Researcher: A binder here has to cover greasy helical patches and exposed aromatic rings while accommodating the charges beside them. The target is a putative pterin-4-alpha-carbinolamine dehydratase from Actinomycetota.

Target sequence: MHHFNSGWFNVNVTSVGEEENGGGTTLAGWAEDAAGLHRDFQFSDFTTAWRFMGLVATAAERTDHHPDWSNSYNQVSITLISHDVGKVTGRDRRLAALIDEIHHTVSVEDR

Starting minibinder, 89 residues: MDRLDLELAIMAIAREAVEQAPNEEMRRELLRVRRTAMFYLFTPGKSSEDLYKELKRMAKEEKNPNVKEVLEILASILKEYLEEQAAAQ

A model of the two together, with the target as the first chain:
């Protein structure tokens, strides 16, 4: 994996969205149960929620991994699970992390 | 590296660059870089090769060496991905 360090900038790509299992590290904002990884998102208005959903939809299509989700006005509810194995997998956790990156970008730029 | 890893790496590096920017001028420039990355990664009809070309163009024109460095890092990750995809065809 990639680690980048300059005089002003330090990032380790392998730590993004990954959990060091068992030790209490979780994806912030996601709750896991037998039905999957769950998170609700709320936006300032429908237009922003719709833009977020469009970005996530494109990400899902390009990675061939699609959420179970719903939208009500400015709220988006997302559930991630690997239906082929009936449980949450690392692929679900990585997609959850990507969705969080998309959400952060949309939220910061709208402020 | 699969597509999901690529997208996550690009967005995370761009976010960290914005968050670690040493001043507001660089922060604004890096926000533009992040918006560009998001646009190309998540707009139907835009490919990873399209983003690679745009990042290289931006880097060539960039006058701030620190912003240029970020653009080149992002481009290098895309190049690596694109070469892997070509080899796996």
């Amino acid at each position: 994996m990639h680690h980048f360090n300059s005089g002003w900038f330090n990032v380790n790509v392998t730590s993004v969205g990954e959990e060091e299992n068992g030790g209490g590290t979780t994806l912030a904002g996601w709750a896991e149960d037998a039905a999957g990884l769950h998170r609700d998102f709320q936006f300032s208005d429908f237009t922003t929620a719709w833009r977020f959903m469009g970005l996530v939809a494109t990400a899902a299509e390009r990675t061939d991994h699609h959420p179970d989700w719903s939208n009500s006005y400015n709220q988006v509810s997302i559930t991630l699970i690997s239906h082929d194995v009936g449980k949450v997998t690392g692929r679900d956790r990585r997609l959850a992390a990507l969705i969080d990156e998309i959400h952060h970008t949309v939220s910061v730029e709208d402020r | 590296m699969d597509r999901l890893d690529l997208e996550l790496a690009i967005m995370a590096i761009a976010r960290e660059a914005v968050e670690q920017a040493p001043n507001e001028e660089m922060r604004r420039e890096l926000l533009r870089v992040r918006r560009t990355a998001m646009f190309y990664l998540f707009t139907p009809g835009k490919s990873s090769e399209d983003l690679y070309k745009e990042l290289k163009r931006m880097a060539k024109e960039e006058k701030n060496p620190n912003v240029k460095e970020v653009l080149e890092i992002l481009a290098s990750i895309l190049k690596e991905y694109l070469e892997e995809q070509a080899a796996a065809q």

Modeller: All structures and binding outcomes here are computed predictions, not measurements. The binder's first two helices meet the target's helical face around R62, L98 and E101 and, together with its fourth helix, enclose target F4, W8 and F9. Each step mutates the parent, the best binder so far.

Researcher: True or false: L4Y/E16H binds less tightly than the starting design.

Modeller: True, it is predicted to bind less tightly. In helix 1, tyrosine adds hydrogen bonds to the target backbone but loses leucine's contact with target L98, while histidine lets go of target V11. Either loss of packing could be responsible.

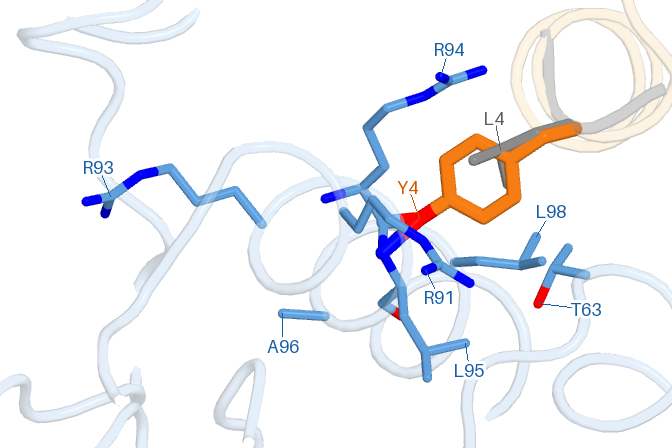
L4Y near target T63, R94, L95 and L98, with the old side chain gray, the new orange and target residues blue. In every panel, a dashed line is a polar contact in that particular model; some don't hold up in repeat predictions, and the text doesn't count them.

Researcher: How would you describe the impact of E16D/P22T?

Modeller: Negligible, the prediction suggests. The shorter aspartate still reaches target V11, and threonine in the loop only grazes target W8, so proline's packing on that ring seems dispensable.

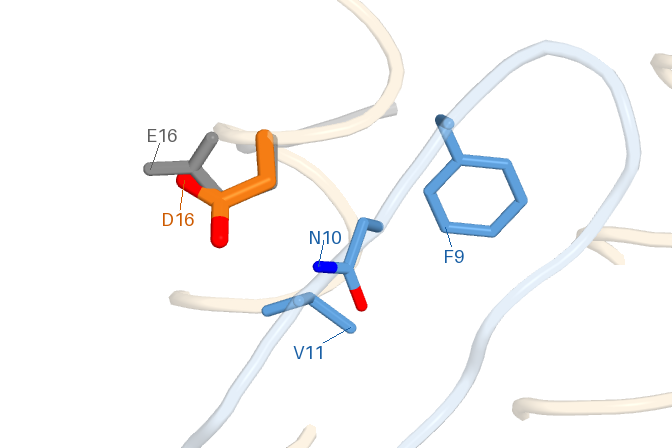
E16D beside target F9, N10 and V11.

Researcher: Does D2T/R27F hold onto the target as well as the parent?

Modeller: No, its predicted hold is far weaker. Threonine gives up the salt bridge from binder D2 to target R94, a plausible cost. Position 27 in helix 2 has no lasting target contact with either side chain, but may share the blame.

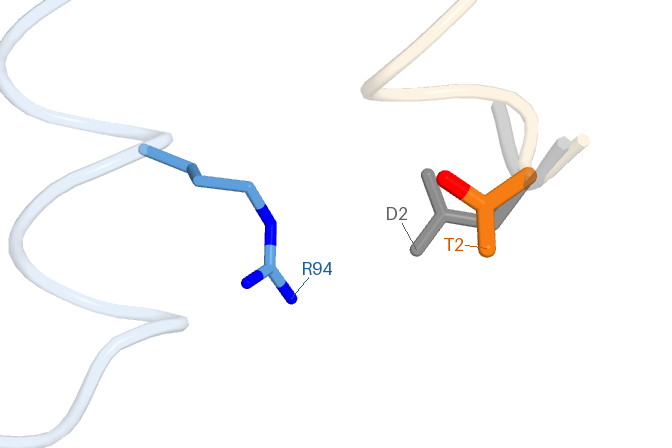
D2T beside target R94.

Researcher: Does R3Q lose or gain affinity?

Modeller: It gains predicted affinity and becomes the parent. Binder R3 puts a positive charge near target R62. Neutral glutamine still rests against that arginine, and relief from repulsion probably outweighs its lost contact with target T63.

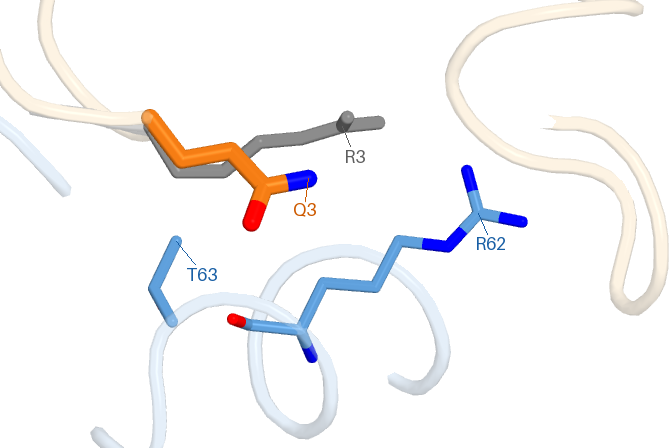
R3Q beside target R62 and T63.

Researcher: Does E7M/A9I compromise binding?

Modeller: No, it is a predicted improvement, and both helix 1 mutations carry forward. Methionine keeps glutamate's contact with target L98 and adds target A59, while isoleucine settles against target V13, which alanine hardly reaches. Both plausibly bury more nonpolar surface.

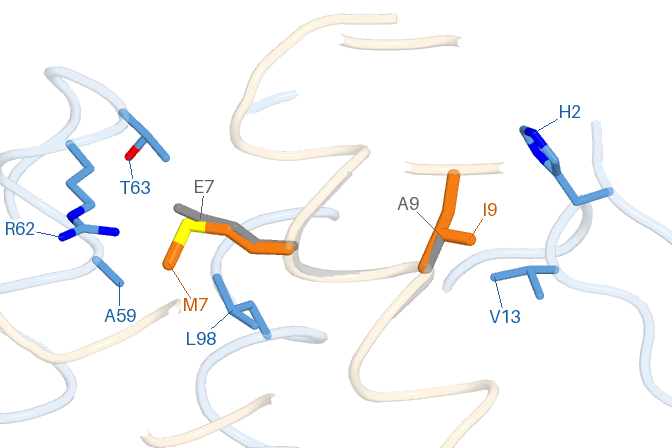
E7M/A9I near target V13, A59 and L98.

Researcher: Tell me if I9R compromises binding.

Modeller: No, predicted binding is intact. Arginine's long stem preserves the contact with target V13, and it adds a hydrogen bond to target H2 without evident benefit. The parent keeps I9.

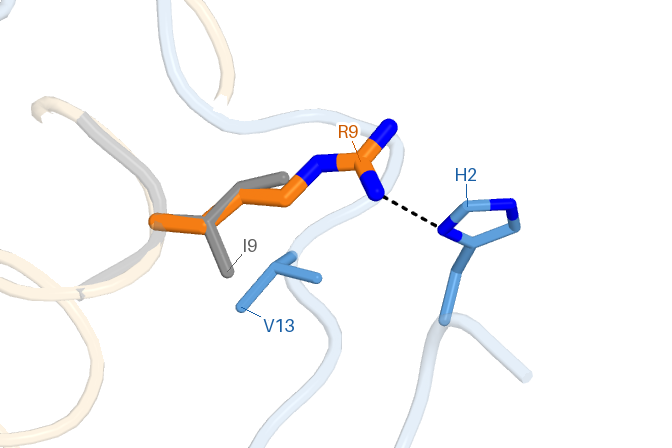
I9R beside target H2 and V13.

Researcher: True or false: L4R/R34G binds less tightly than the parent.

Modeller: True, predicted binding is far weaker. The binder cannot be placed reliably, so its new contacts are unknown. A charge may fit badly where leucine meets target L95 and L98, or glycine may loosen helix 2, where binder R34 only skims the target.

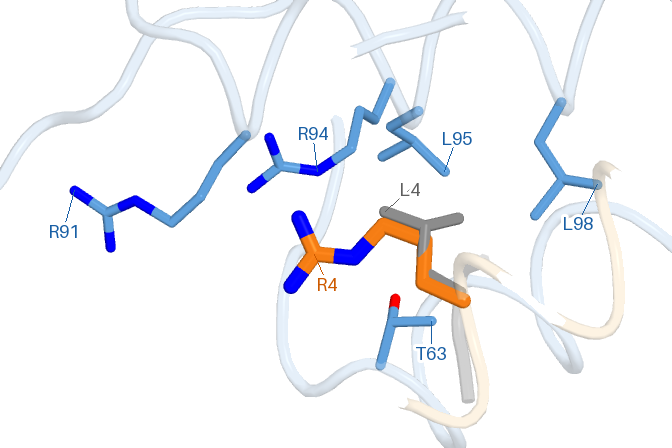
L4R with target T63, R94, L95 and L98.

Researcher: What impact does Q20Y have?

Modeller: Most likely a negligible one, by prediction. Glutamine lies against target F9 and hydrogen-bonds to the backbone of target N10, whereas tyrosine merely brushes target W8. Those glutamine contacts appear optional.

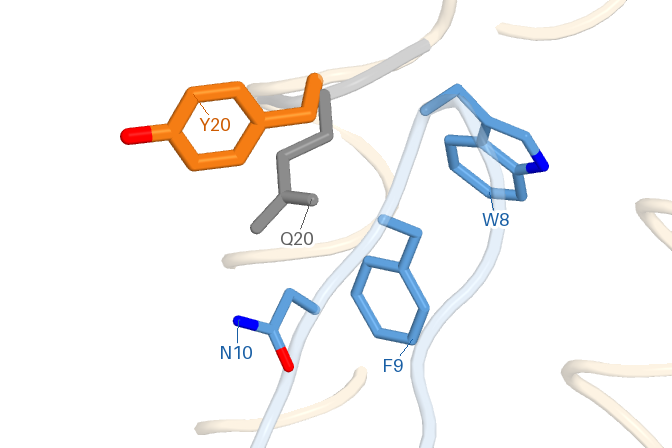
Q20Y near target W8, F9 and N10.

Researcher: Does I73V hold on as well as before?

Modeller: Yes, about as well in the model. The smaller valine in helix 4 retains target F4 and loses target F9, suggesting some slack around these rings.

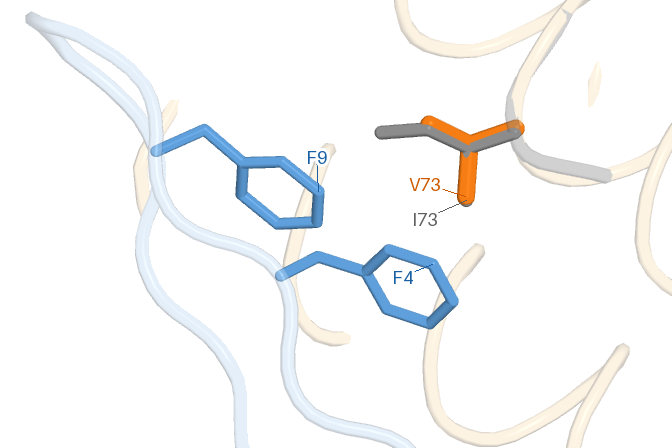
I73V beside target F4 and F9.

Researcher: Is affinity lost or gained with R15H/K46W?

Modeller: Predicted affinity is lost. Histidine hydrogen-bonds to target E101 and H104 but lacks arginine's salt bridge to that glutamate. In the binder's loop, tryptophan loses the backbone hydrogen bond that K46 makes to target R62. Either could matter.

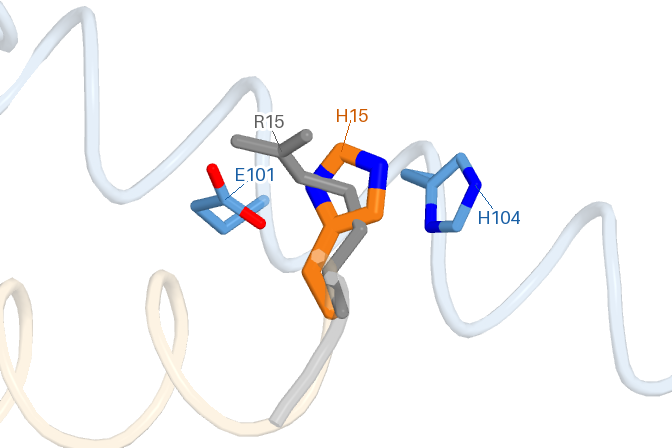
R15H beside target E101 and H104.

Researcher: Does M7E compromise binding relative to the parent?

Modeller: Yes, it compromises predicted binding. The restored glutamate touches target L98 but no longer target A59. This reversal isolates methionine's contribution, probably a better match for that nonpolar patch than a carboxylate offers.

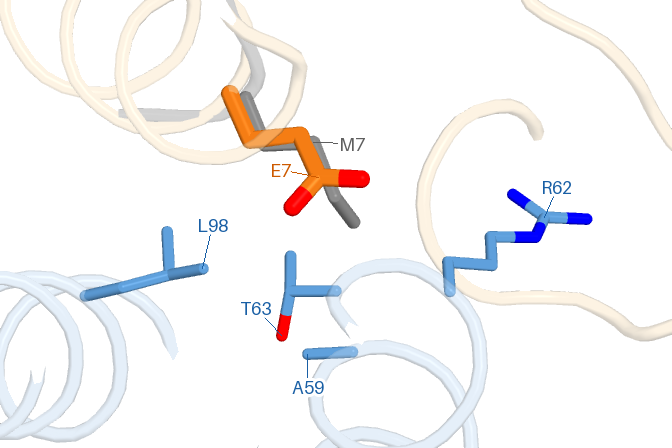
M7E near target A59, R62 and L98.

Researcher: Tell me whether L41A weakens binding.

Modeller: Yes, predicted binding falls sharply. Both residues make the same backbone hydrogen bond to target R62, so the contacts leave this unexplained. Leucine may support the binder's own fold near the end of helix 2.

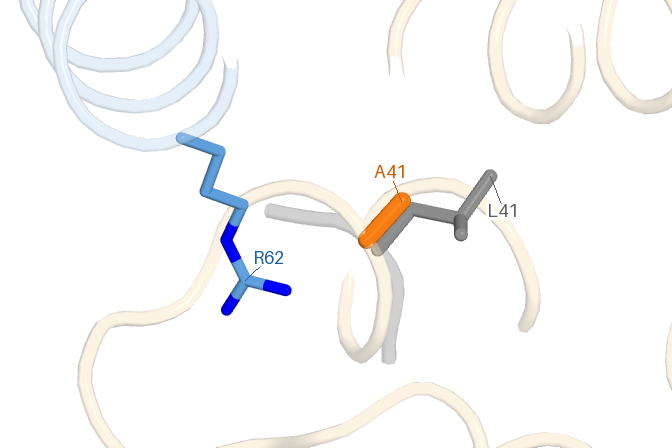
L41A beside target R62.

Researcher: True or false: A12T binds less tightly than the parent.

Modeller: False; it is predicted to bind more tightly and carries forward. Alanine in helix 1 scarcely reaches target V13 and E101. Threonine hydrogen-bonds to that glutamate, and giving the charge another polar partner likely explains the gain.

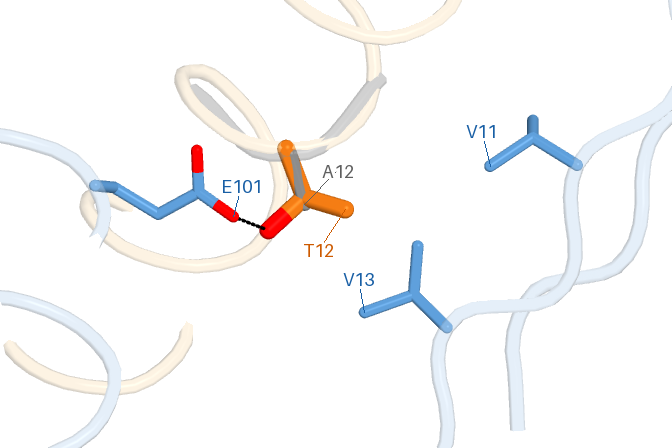
A12T near target V11, V13 and E101.

Researcher: How would you describe the effect of M1L/I73Y?

Modeller: Negative, most likely, according to the prediction. Tyrosine bonds to the backbone of target H3 but leaves target F9, and binder I13 loses target F4. The bulky ring may disturb packing, though the terminal leucine, newly grazing target H2, cannot be excluded.

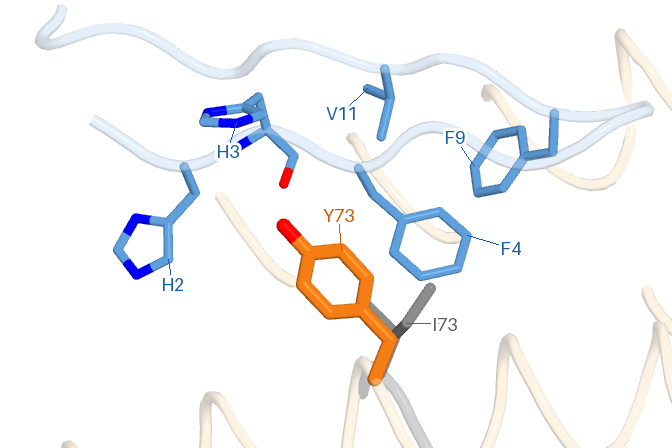
I73Y near target H3, F4 and F9.

Researcher: Does I73M still hold the target as well?

Modeller: Yes, its computed hold is about equal. Flexible methionine covers target F4 and F9 as isoleucine does, and the parent keeps I73.

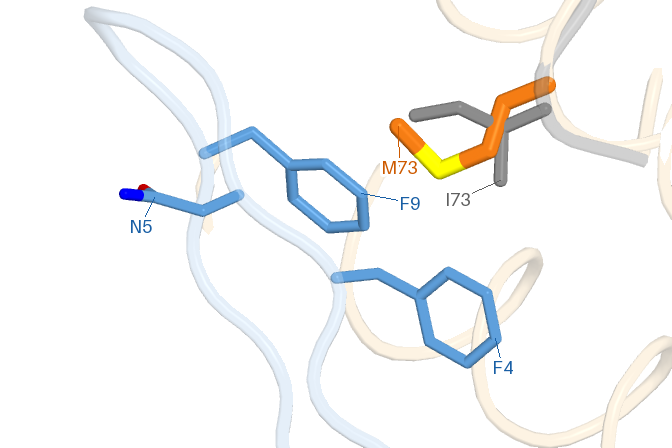
I73M beside target F4 and F9.

Researcher: Does E69Q/E80K gain or lose affinity?

Modeller: Neither, in the prediction. Glutamine touches target S6 without glutamate's hydrogen bond, and lysine drops the bond to target H2. These polar contacts from helix 4 seem to contribute little.

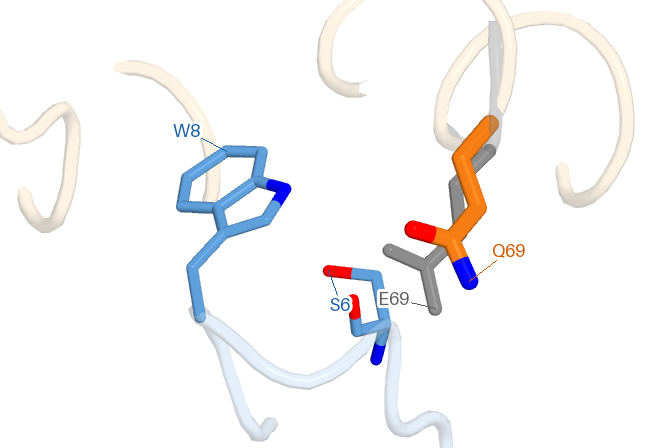
E69Q near target S6 and W8.

Researcher: Does E16V/M38V compromise binding?

Modeller: No, predicted binding improves, and both mutations join the parent. Binder V16 keeps target V11 and adds target F9, plausibly suiting that greasy surface better than glutamate. Binder V38 in helix 2 keeps target T105 but loses target L55. Neither mutation can be credited alone.

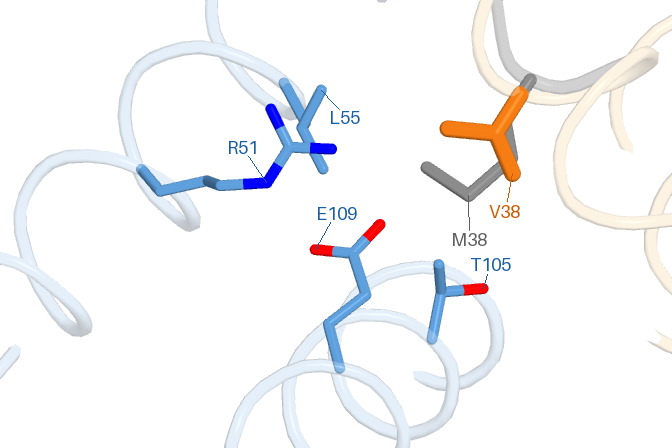
M38V near target L55 and T105.

Researcher: Tell me if F42I/P44Q compromises binding.

Modeller: Yes, severely, in the prediction. Isoleucine retains phenylalanine's contacts with target L55, T58 and I102 and adds target A59, while loop position 44 stays peripheral. The contacts do not explain the drop; the ring's shape or proline's rigidity may matter.

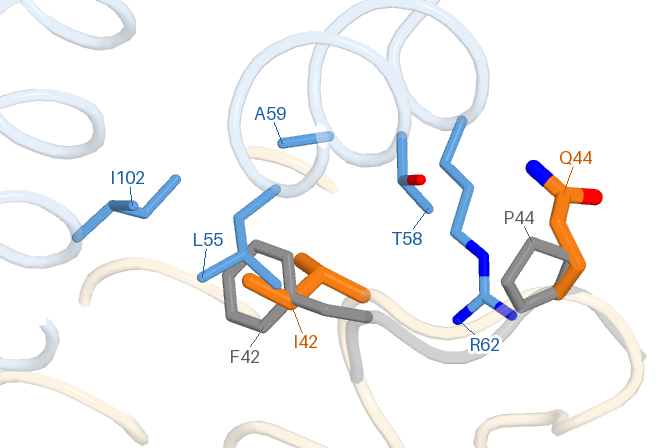
F42I/P44Q near target L55, T58, R62 and I102.

Researcher: True or false: L4Y/I73M binds less tightly than the parent.

Modeller: True, its modelled binding is far weaker. Tyrosine again loses target L98, while methionine retains target F4 and F9. Since I73M alone is neutral in an earlier parent, L4Y is the likelier cause.

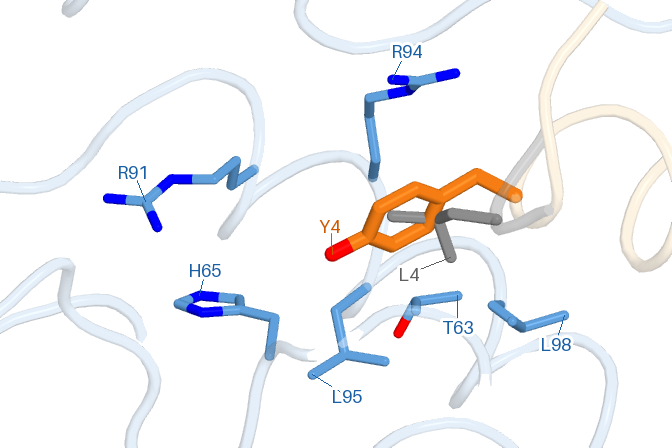
L4Y near target T63, R94, L95 and L98.

Researcher: Which design is best overall?

Modeller: The one carrying R3Q/E7M/A9I/A12T/E16V/M38V. It has a confidently modelled interface and is predicted to bind far better than the start.

Final sequence: MDQLDLMLIIMTIARVAVEQAPNEEMRRELLRVRRTAVFYLFTPGKSSEDLYKELKRMAKEEKNPNVKEVLEILASILKEYLEEQAAAQ

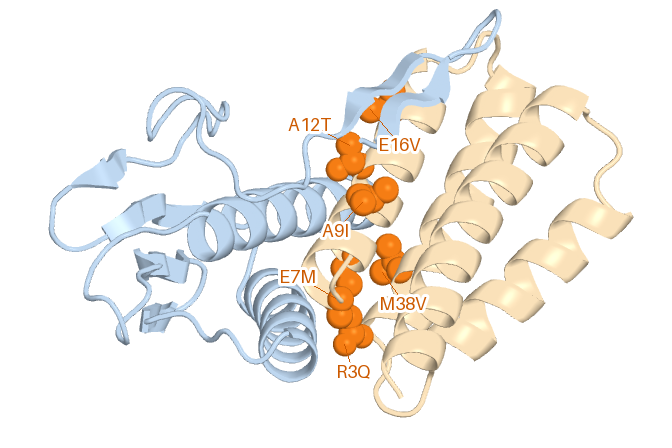
The final complex, with the target pale blue, the binder pale orange and side chains that differ from the start as orange spheres.

Researcher: What does this target want from a binder?

Modeller: The predictions favor nonpolar packing along helix 1: leucine at 4 and methionine at 7 against target L98, and possibly valine at 16 against target F9 and V11, supported only together with valine at 38. Around that packing they favor suitable partners for the target's charges: neutral glutamine at 3 beside target R62, threonine at 12 and probably arginine at 15 for target E101, and probably aspartate at 2 for target R94.

They also favor keeping binder L41 and, less certainly, F42 and the following loop, whose backbone holds target R62. Binder positions 9, 20, 69 and 80 tolerate the changes tried, and 73 accepts isoleucine, valine or methionine. Avoid arginine at 3, glutamate at 7 and alanine at 41, and, on the evidence of paired mutations, tyrosine or arginine at 4 and tyrosine at 73.